# Side-chain choices in a minibinder against a HigB family toxin

The target is a bacterial HigB family toxin from a type II toxin-antitoxin system.

Target sequence: MRVIAKKILRDFWESHADCEQQLKAWFQEANKAEWKNPNEIKQEYPSASILNGNRIVFNIKGNNYRLIVKINYDYQMIWIRFIGTHSEYDKINATEI

Starting minibinder: QKYYEEKQIKKFKKKVFKLIDEMDEADDENLESLLKKLKELLREVEERYKYYKKDGPFYHKIKKLIKLLEDLIEALELEIRREEERQQQ

Folding the sequences together gives this model.
């Protein structure tokens, strides 16, 4: 699927080096994937959370980081909505960001 | 007839994907210009098809294209807000 934008992930892992490898691995897997629905994502990422509005929350490097994406399944597009620490995630509304 | 309408939809799709490519490569100075282009394209598509019937052969393709444009606008609005927050720090 096409992930937009890689720059936000790169900017984040350049300032949070401990998640670089797992964020890069997620990005490579998402680019290769052809997920048709949220259940296919949940099969690959059992700890992911399915939210309303075609949103998925991924856990990166255990519970240290949260990645929120929005997905258009018709066009196979993924938009990065948020990447941050778990404490930063607790301060936002994941369904509205 | 159907061939002509299919060509028009493909032309709009090409414009949309060109803007997606620009979003991937945009620097911070171009975000507002891209947002304006996306909104103008959405308005153009909506105006072109505002009377298109629900039983028409391309109805679902048109709705999906509009949804994609709405998703792109929302994503770019977030990027602009994120850039504004970064500059304030």
């Amino acid at each position: 699927m096409r992930v937009i934008a890689k720059k936000i992930l790169r900017d984040f892992w350049e300032s949070h080096a401990d998640c670089e490898q797992q964020l890069k691995a997620w990005f490579q897997e998402a680019n290769k994937a052809e997920w048709k629905n949220p259940n296919e994502i949940k099969q690959e990422y059992p700890s992911a959370s399915i939210l309303n509005g075609n949103r998925i929350v991924f856990n990166i490097k255990g519970n240290n980081y949260r990645l929120i994406v929005k997905i258009n399944y018709d066009y196979q597009m993924i938009w990065i909505r948020f990447i941050g620490t778990h404490s930063e995630y607790d301060k936002i509304n994941a369904t509205e960001i | 007839q159907k061939y002509y309408e299919e060509k028009q939809i493909k032309k709009f799709k090409k414009k949309v994907f060109k803007l997606i490519d620009e979003m991937d490569e945009a620097d911070d100075e171009n975000l507002e210009s891209l947002l304006k282009k996306l909104k103008e394209l959405l308005r153009e598509v909506e105006e072109r098809y505002k009377y298109y019937k629900k039983d028409g052969p391309f109805y679902h393709k048109i709705k999906k294209l509009i949804k994609l444009l709405e998703d792109l606008i929302e994503a770019l609005e977030l990027e602009i807000r994120r850039e504004e927050e970064r500059q304030q720090q």

All structures and outcomes here are computed rather than measured, with each replacement's effect inferred from a prediction of the interface.

## Helix 3 beside target Y75

The first variant carries L65V, in helix 3 of the binder, where L65 only grazes target Y75. Computed binding goes up. V65 makes equally little contact, but other binder residues gain some: M23 meets target I4, K64 meets target Y75, and D71 hydrogen-bonds to target W79. Binder E74 loses its salt bridges to target R55 and R81. The benefit is probably indirect, perhaps through how the helices settle together. L65V is carried forward.

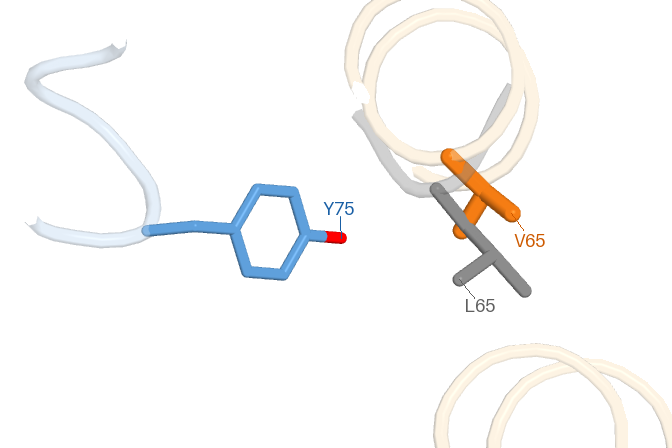
L65V beside target Y75, with the old side chain in gray, the new one in orange and the target in blue. Each close-up shows one of several predicted models, with close polar atoms joined by dashes; the description keeps to bonds found in a majority of the models.

L68F replaces a binder leucine that rests against target Y75 and W79. Compared with the best design so far, it is predicted to be severely damaging. The binder cannot be placed reliably, so there are no new contacts to interpret. A phenyl ring may be too bulky for the space between these aromatic residues.

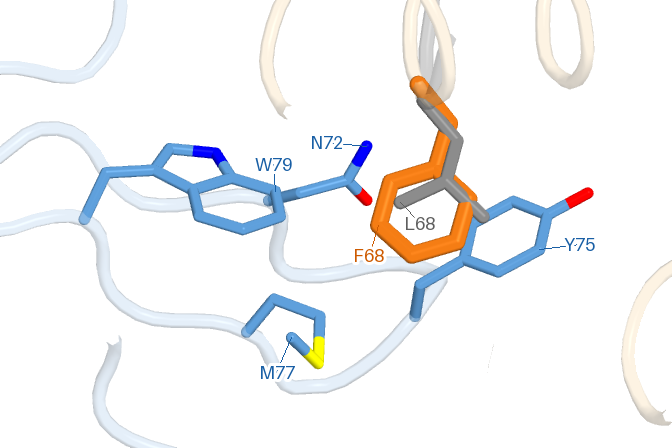
L68F with target N72, Y75, M77 and W79.

## The charged borders near target R2, D11 and R81

Farther along helix 3, E79D shortens a glutamate that lightly brushes target K7 and I8. This replacement is computed to be unfavorable. D79 forms a salt bridge with target R81, but binder E74 loses its backbone hydrogen bond to that residue, and binder R82 now lies near its like charge. The new ion pair may cost more in rearrangement than it returns.

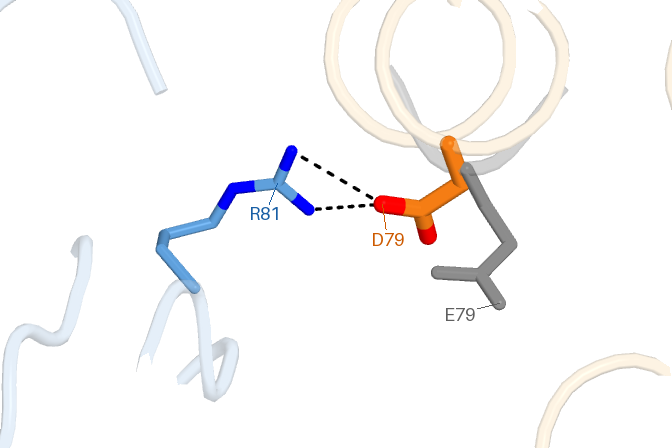
E79D and target R81, with the old binder laid onto the new pose.

In helix 1, D24Y puts tyrosine in place of an aspartate that forms a salt bridge with target R2. Computed binding drops steeply. Y24 lies against target I4, but the salt bridge is gone, as is a distant one between binder R82 and target D11. Added nonpolar contact apparently cannot make up for the missing charge.

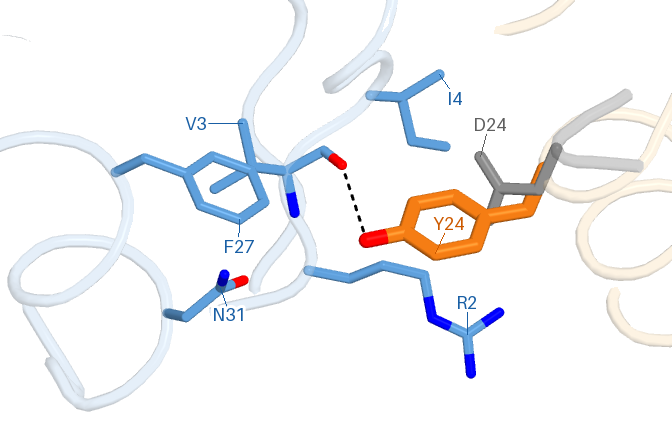
D24Y with target R2, V3, I4, F27 and N31.

Binder R82 leans on target I8 and pairs with target D11, and R82K exchanges it for another positive residue. The variant is computed to be strongly unfavorable. K82 finds no lasting partner on the target, and binder R86 also loses a salt bridge to target D11. Charge alone seems insufficient: arginine's longer reach and broad guanidinium group probably let it serve both partners.

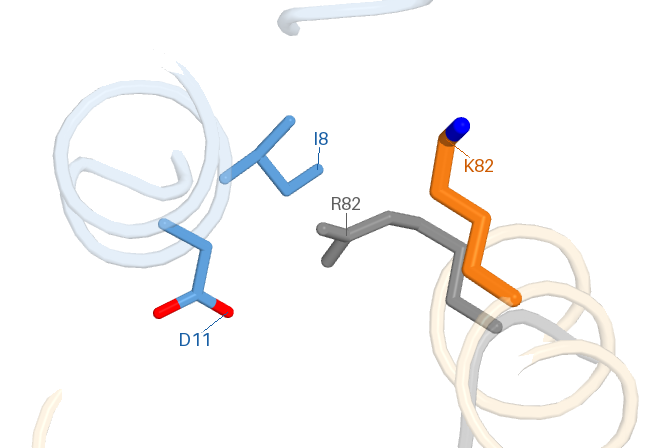
R82K near target I8 and D11.

## The nonpolar surface around target M77 and W79

I20V removes one carbon from a helix 1 isoleucine that contacts target R2 and M77. The prediction is that this is highly damaging. V20 still touches both and adds target I4, yet binder D71 loses its hydrogen bonds to target N72 and W79. One possibility is that the binder shifts to bring the shorter side chain into contact, disturbing helix 3.

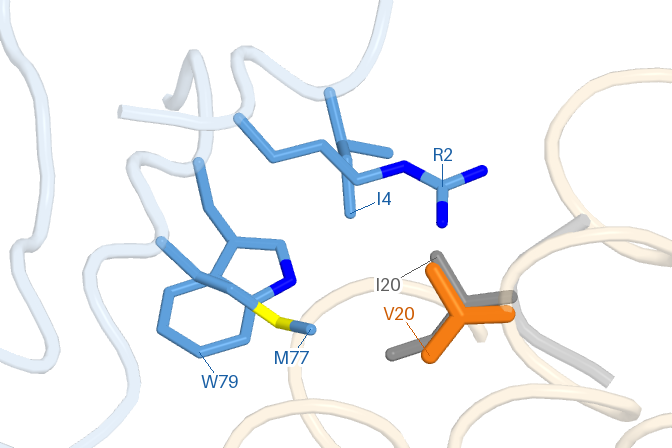
I20V among target R2, I4, M77 and W79.

A75D introduces a carboxylate where a binder alanine sits against target W79. Computed binding goes down. D75 stays on the ring and binder E74 regains its salt bridge to target R55, but binder M23 and R82 lose contact with target I4 and I8, respectively. Holding a charge against a largely nonpolar ring likely carries a desolvation cost that alanine avoids.

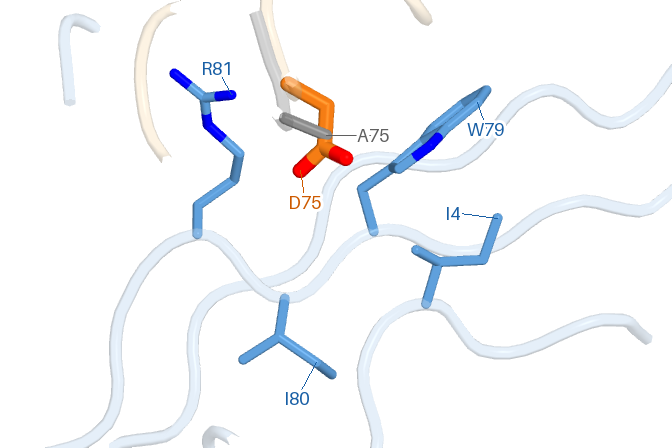
A75D with target I4, W79, I80 and R81.

Back in helix 1, I20Y places an aromatic side chain where isoleucine meets target R2 and M77. This is computed to be very unfavorable. No dependable arrangement of the complex emerges, which suggests that the site cannot accommodate a large, rigid phenol.

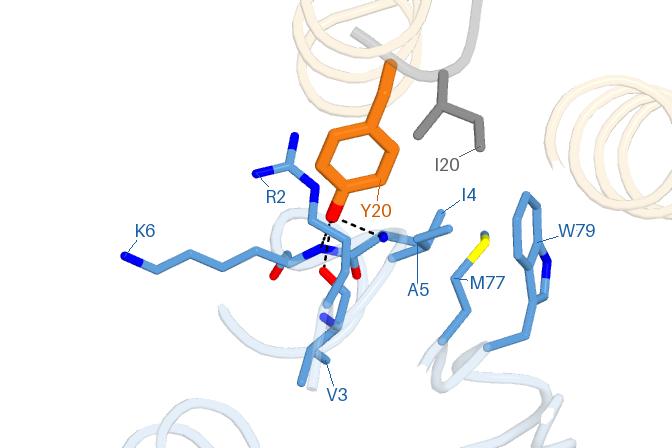
I20Y with target residues R2 through K6, M77 and W79.

F17Y adds a hydroxyl to the binder phenylalanine lying against target Y75. Computed binding falls sharply. Y17 keeps that contact and reaches target M77, while binder M23 leaves target I4 and binder D71 loses its bond to target W79. The hydroxyl gains no hydrogen bond to the target, so partial burial of an unsatisfied polar group is a plausible cause.

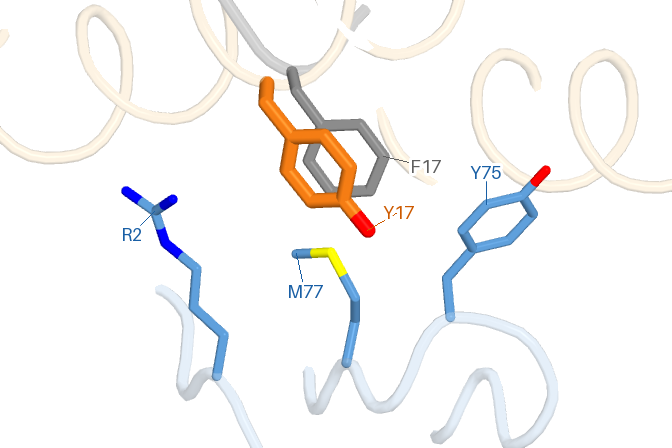
F17Y beside target R2, Y75 and M77.

With I20L, the binder residue touching target R2 and M77 keeps its volume but branches at a different carbon. The replacement is predicted to do substantial damage. L20 contacts target R2, I4 and M77 and makes a backbone hydrogen bond with that arginine, but binder D71 again loses its bonds to target N72 and W79. Isoleucine's particular shape may be what lets both helices sit well at once.

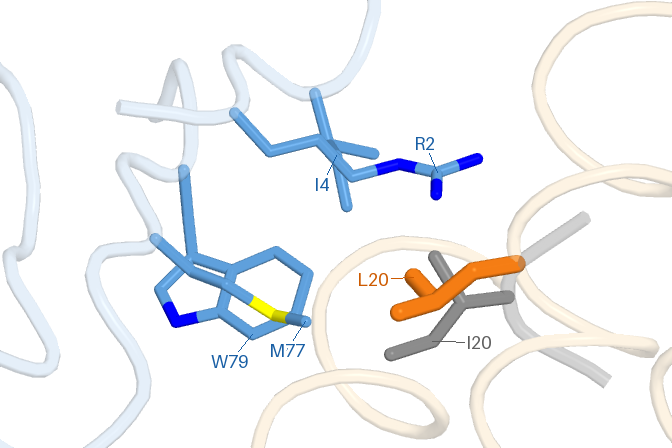
I20L among target R2, I4, M77 and W79.

L72I makes the opposite exchange in helix 3, at a leucine resting on target W79. It is predicted to be tolerated, with essentially no change. I72 still covers the ring, so either aliphatic shape seems to serve. Binder L68 and D71 lose a contact and a hydrogen bond, respectively, with target W79, which cautions against blaming earlier declines on that bond alone. The best design so far keeps L72.

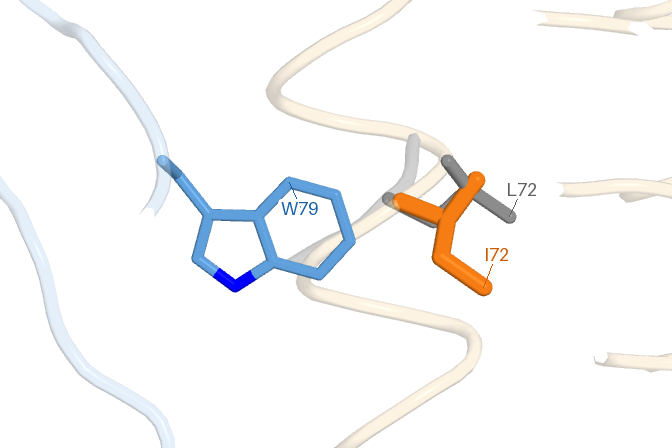
L72I against target W79.

## Contacts near target R2, Y75 and R81

D24E lengthens the binder acid paired with target R2 by one methylene group. This variant is computed to be favorable. E24 retains the salt bridge and also lies against target I4, which binder M23 releases, while binder I20 takes over from L68 in touching target W79. Glutamate seems to combine aspartate's charge with the nonpolar contact that tyrosine offers. D24E joins L65V in the best design so far.

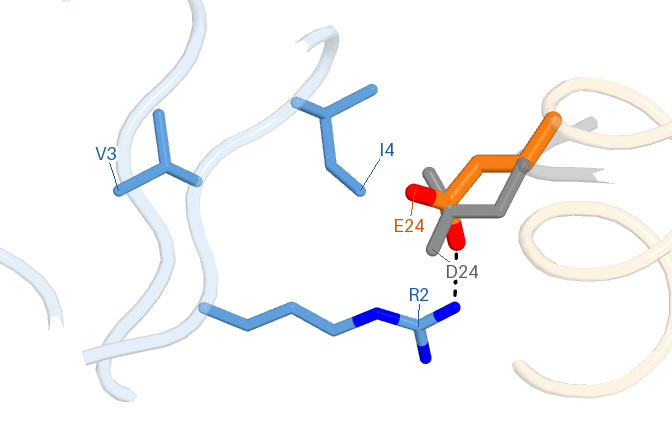
D24E with target R2, V3 and I4.

L68F is tried again on this background, where binder L68 rests only on target Y75. Computed binding goes down by a wide margin. This time the complex can be interpreted: F68 touches target Y75, M77 and W79, but binder I20 loses target W79, binder K64 loses target Y75, and binder D71 loses its hydrogen bond to target N72. The ring appears to gain its contacts by crowding out its neighbors.

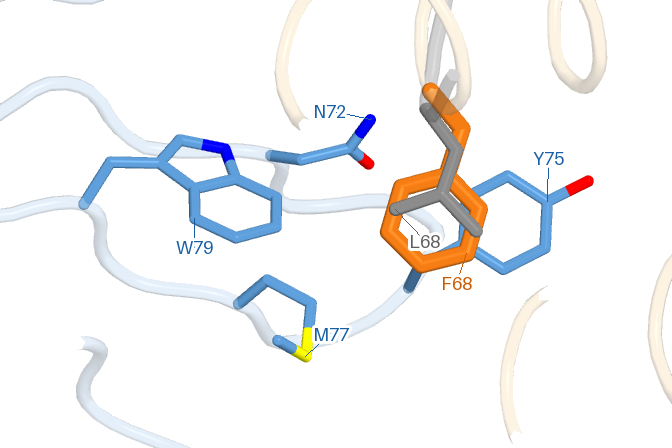
L68F in the E24 background, with target N72, Y75, M77 and W79.

I20F substitutes phenylalanine for the binder isoleucine now seated on target M77 and W79. It is predicted to be very damaging. As with tyrosine, the binder's placement becomes uncertain. Since phenylalanine has no hydroxyl, the bulk and shape of the ring are the likelier problem in both variants.

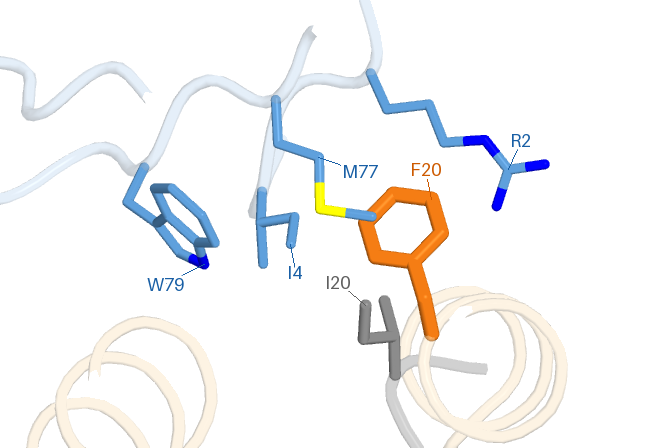
I20F with target R2, I4, M77 and W79.

V65I adds a carbon to the binder valine at the fringe of target Y75. Computed binding holds about steady. I65 remains just as peripheral, and contacts elsewhere are unchanged. Valine and isoleucine both branch at the beta carbon, which may be what sets them apart from the original leucine. V65 stays.

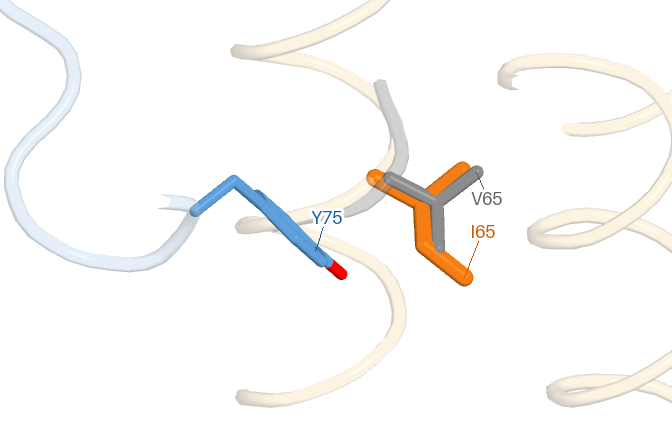
V65I beside target Y75.

E79D also returns, with binder E79 still only skimming target K7 and I8. Here it is computed to be strongly unfavorable. D79 again pairs with target R81, and binder E74 again loses its backbone hydrogen bond there. Target W79 also loses its contact with binder I20 and its hydrogen bond with binder D71. The repetition supports the idea that the shorter acid draws helix 3 into a poorer position.

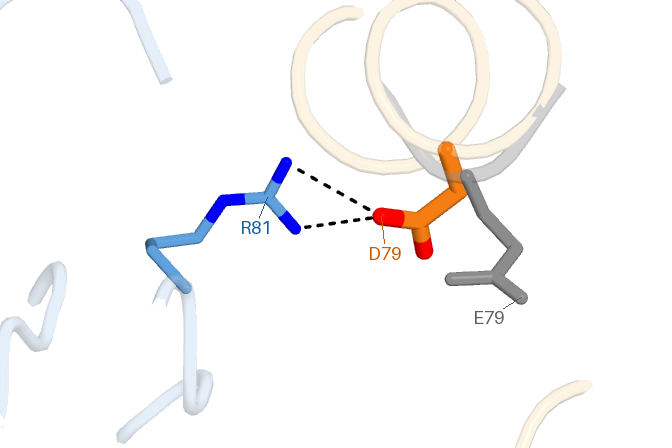
E79D in the E24 background and target R81, with the old binder laid onto the new pose.

K13E reverses the charge of a helix 1 lysine that lies along target Y75. The replacement is predicted to be advantageous. E13 preserves that contact and adds a hydrogen bond to the tyrosine, with no contacts gained or lost elsewhere. A carboxylate is a good acceptor for a phenolic hydroxyl, making this bond a likely source of the gain. K13E is kept.

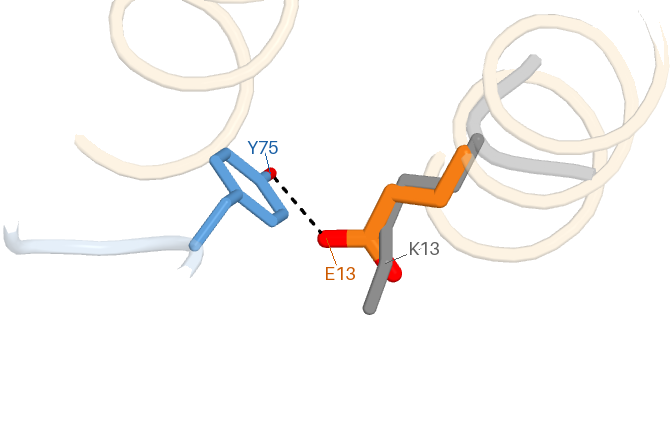
K13E beside target Y75.

## The interface as a whole

The best design overall is K13E/D24E/L65V, whose computed binding is far above that of the starting minibinder.

Final sequence: QKYYEEKQIKKFEKKVFKLIDEMEEADDENLESLLKKLKELLREVEERYKYYKKDGPFYHKIKKVIKLLEDLIEALELEIRREEERQQQ

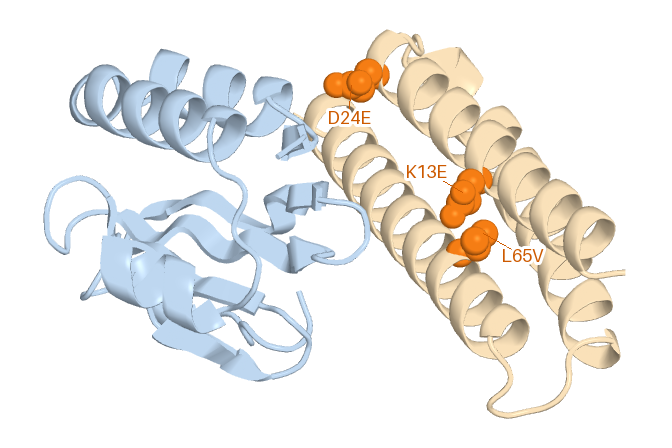
The whole final complex, with the target in pale blue, the binder in pale orange and the side chains of K13E/D24E/L65V as orange spheres.

The predictions favor a closely fitted nonpolar center over target I4, Y75, M77 and W79. On the binder, this means isoleucine at 20, phenylalanine at 17, leucine at 68 and alanine at 75, with either leucine or isoleucine at 72. Binder position 65 favors a beta-branched residue despite hardly reaching the target.

Around that center, they favor polar side chains long enough to make nonpolar contact as well. Binder E13 engages target Y75, binder E24 spans target R2 and I4, and binder R82 spans target I8 and D11. The modelled interface also pairs binder D21 with target R2, binder K64 with target D74, and binder D71 and E74 with target K70, although no variant tests these directly.

The binder replacements to avoid, by these predictions, are aromatic rings at 20, 24 or 68, valine or leucine at 20, tyrosine at 17, aspartate at 75 or 79, and lysine at 82. Many of these add a local contact while disturbing others, so the favored side chain is generally one that fits its own site and leaves both helices well seated.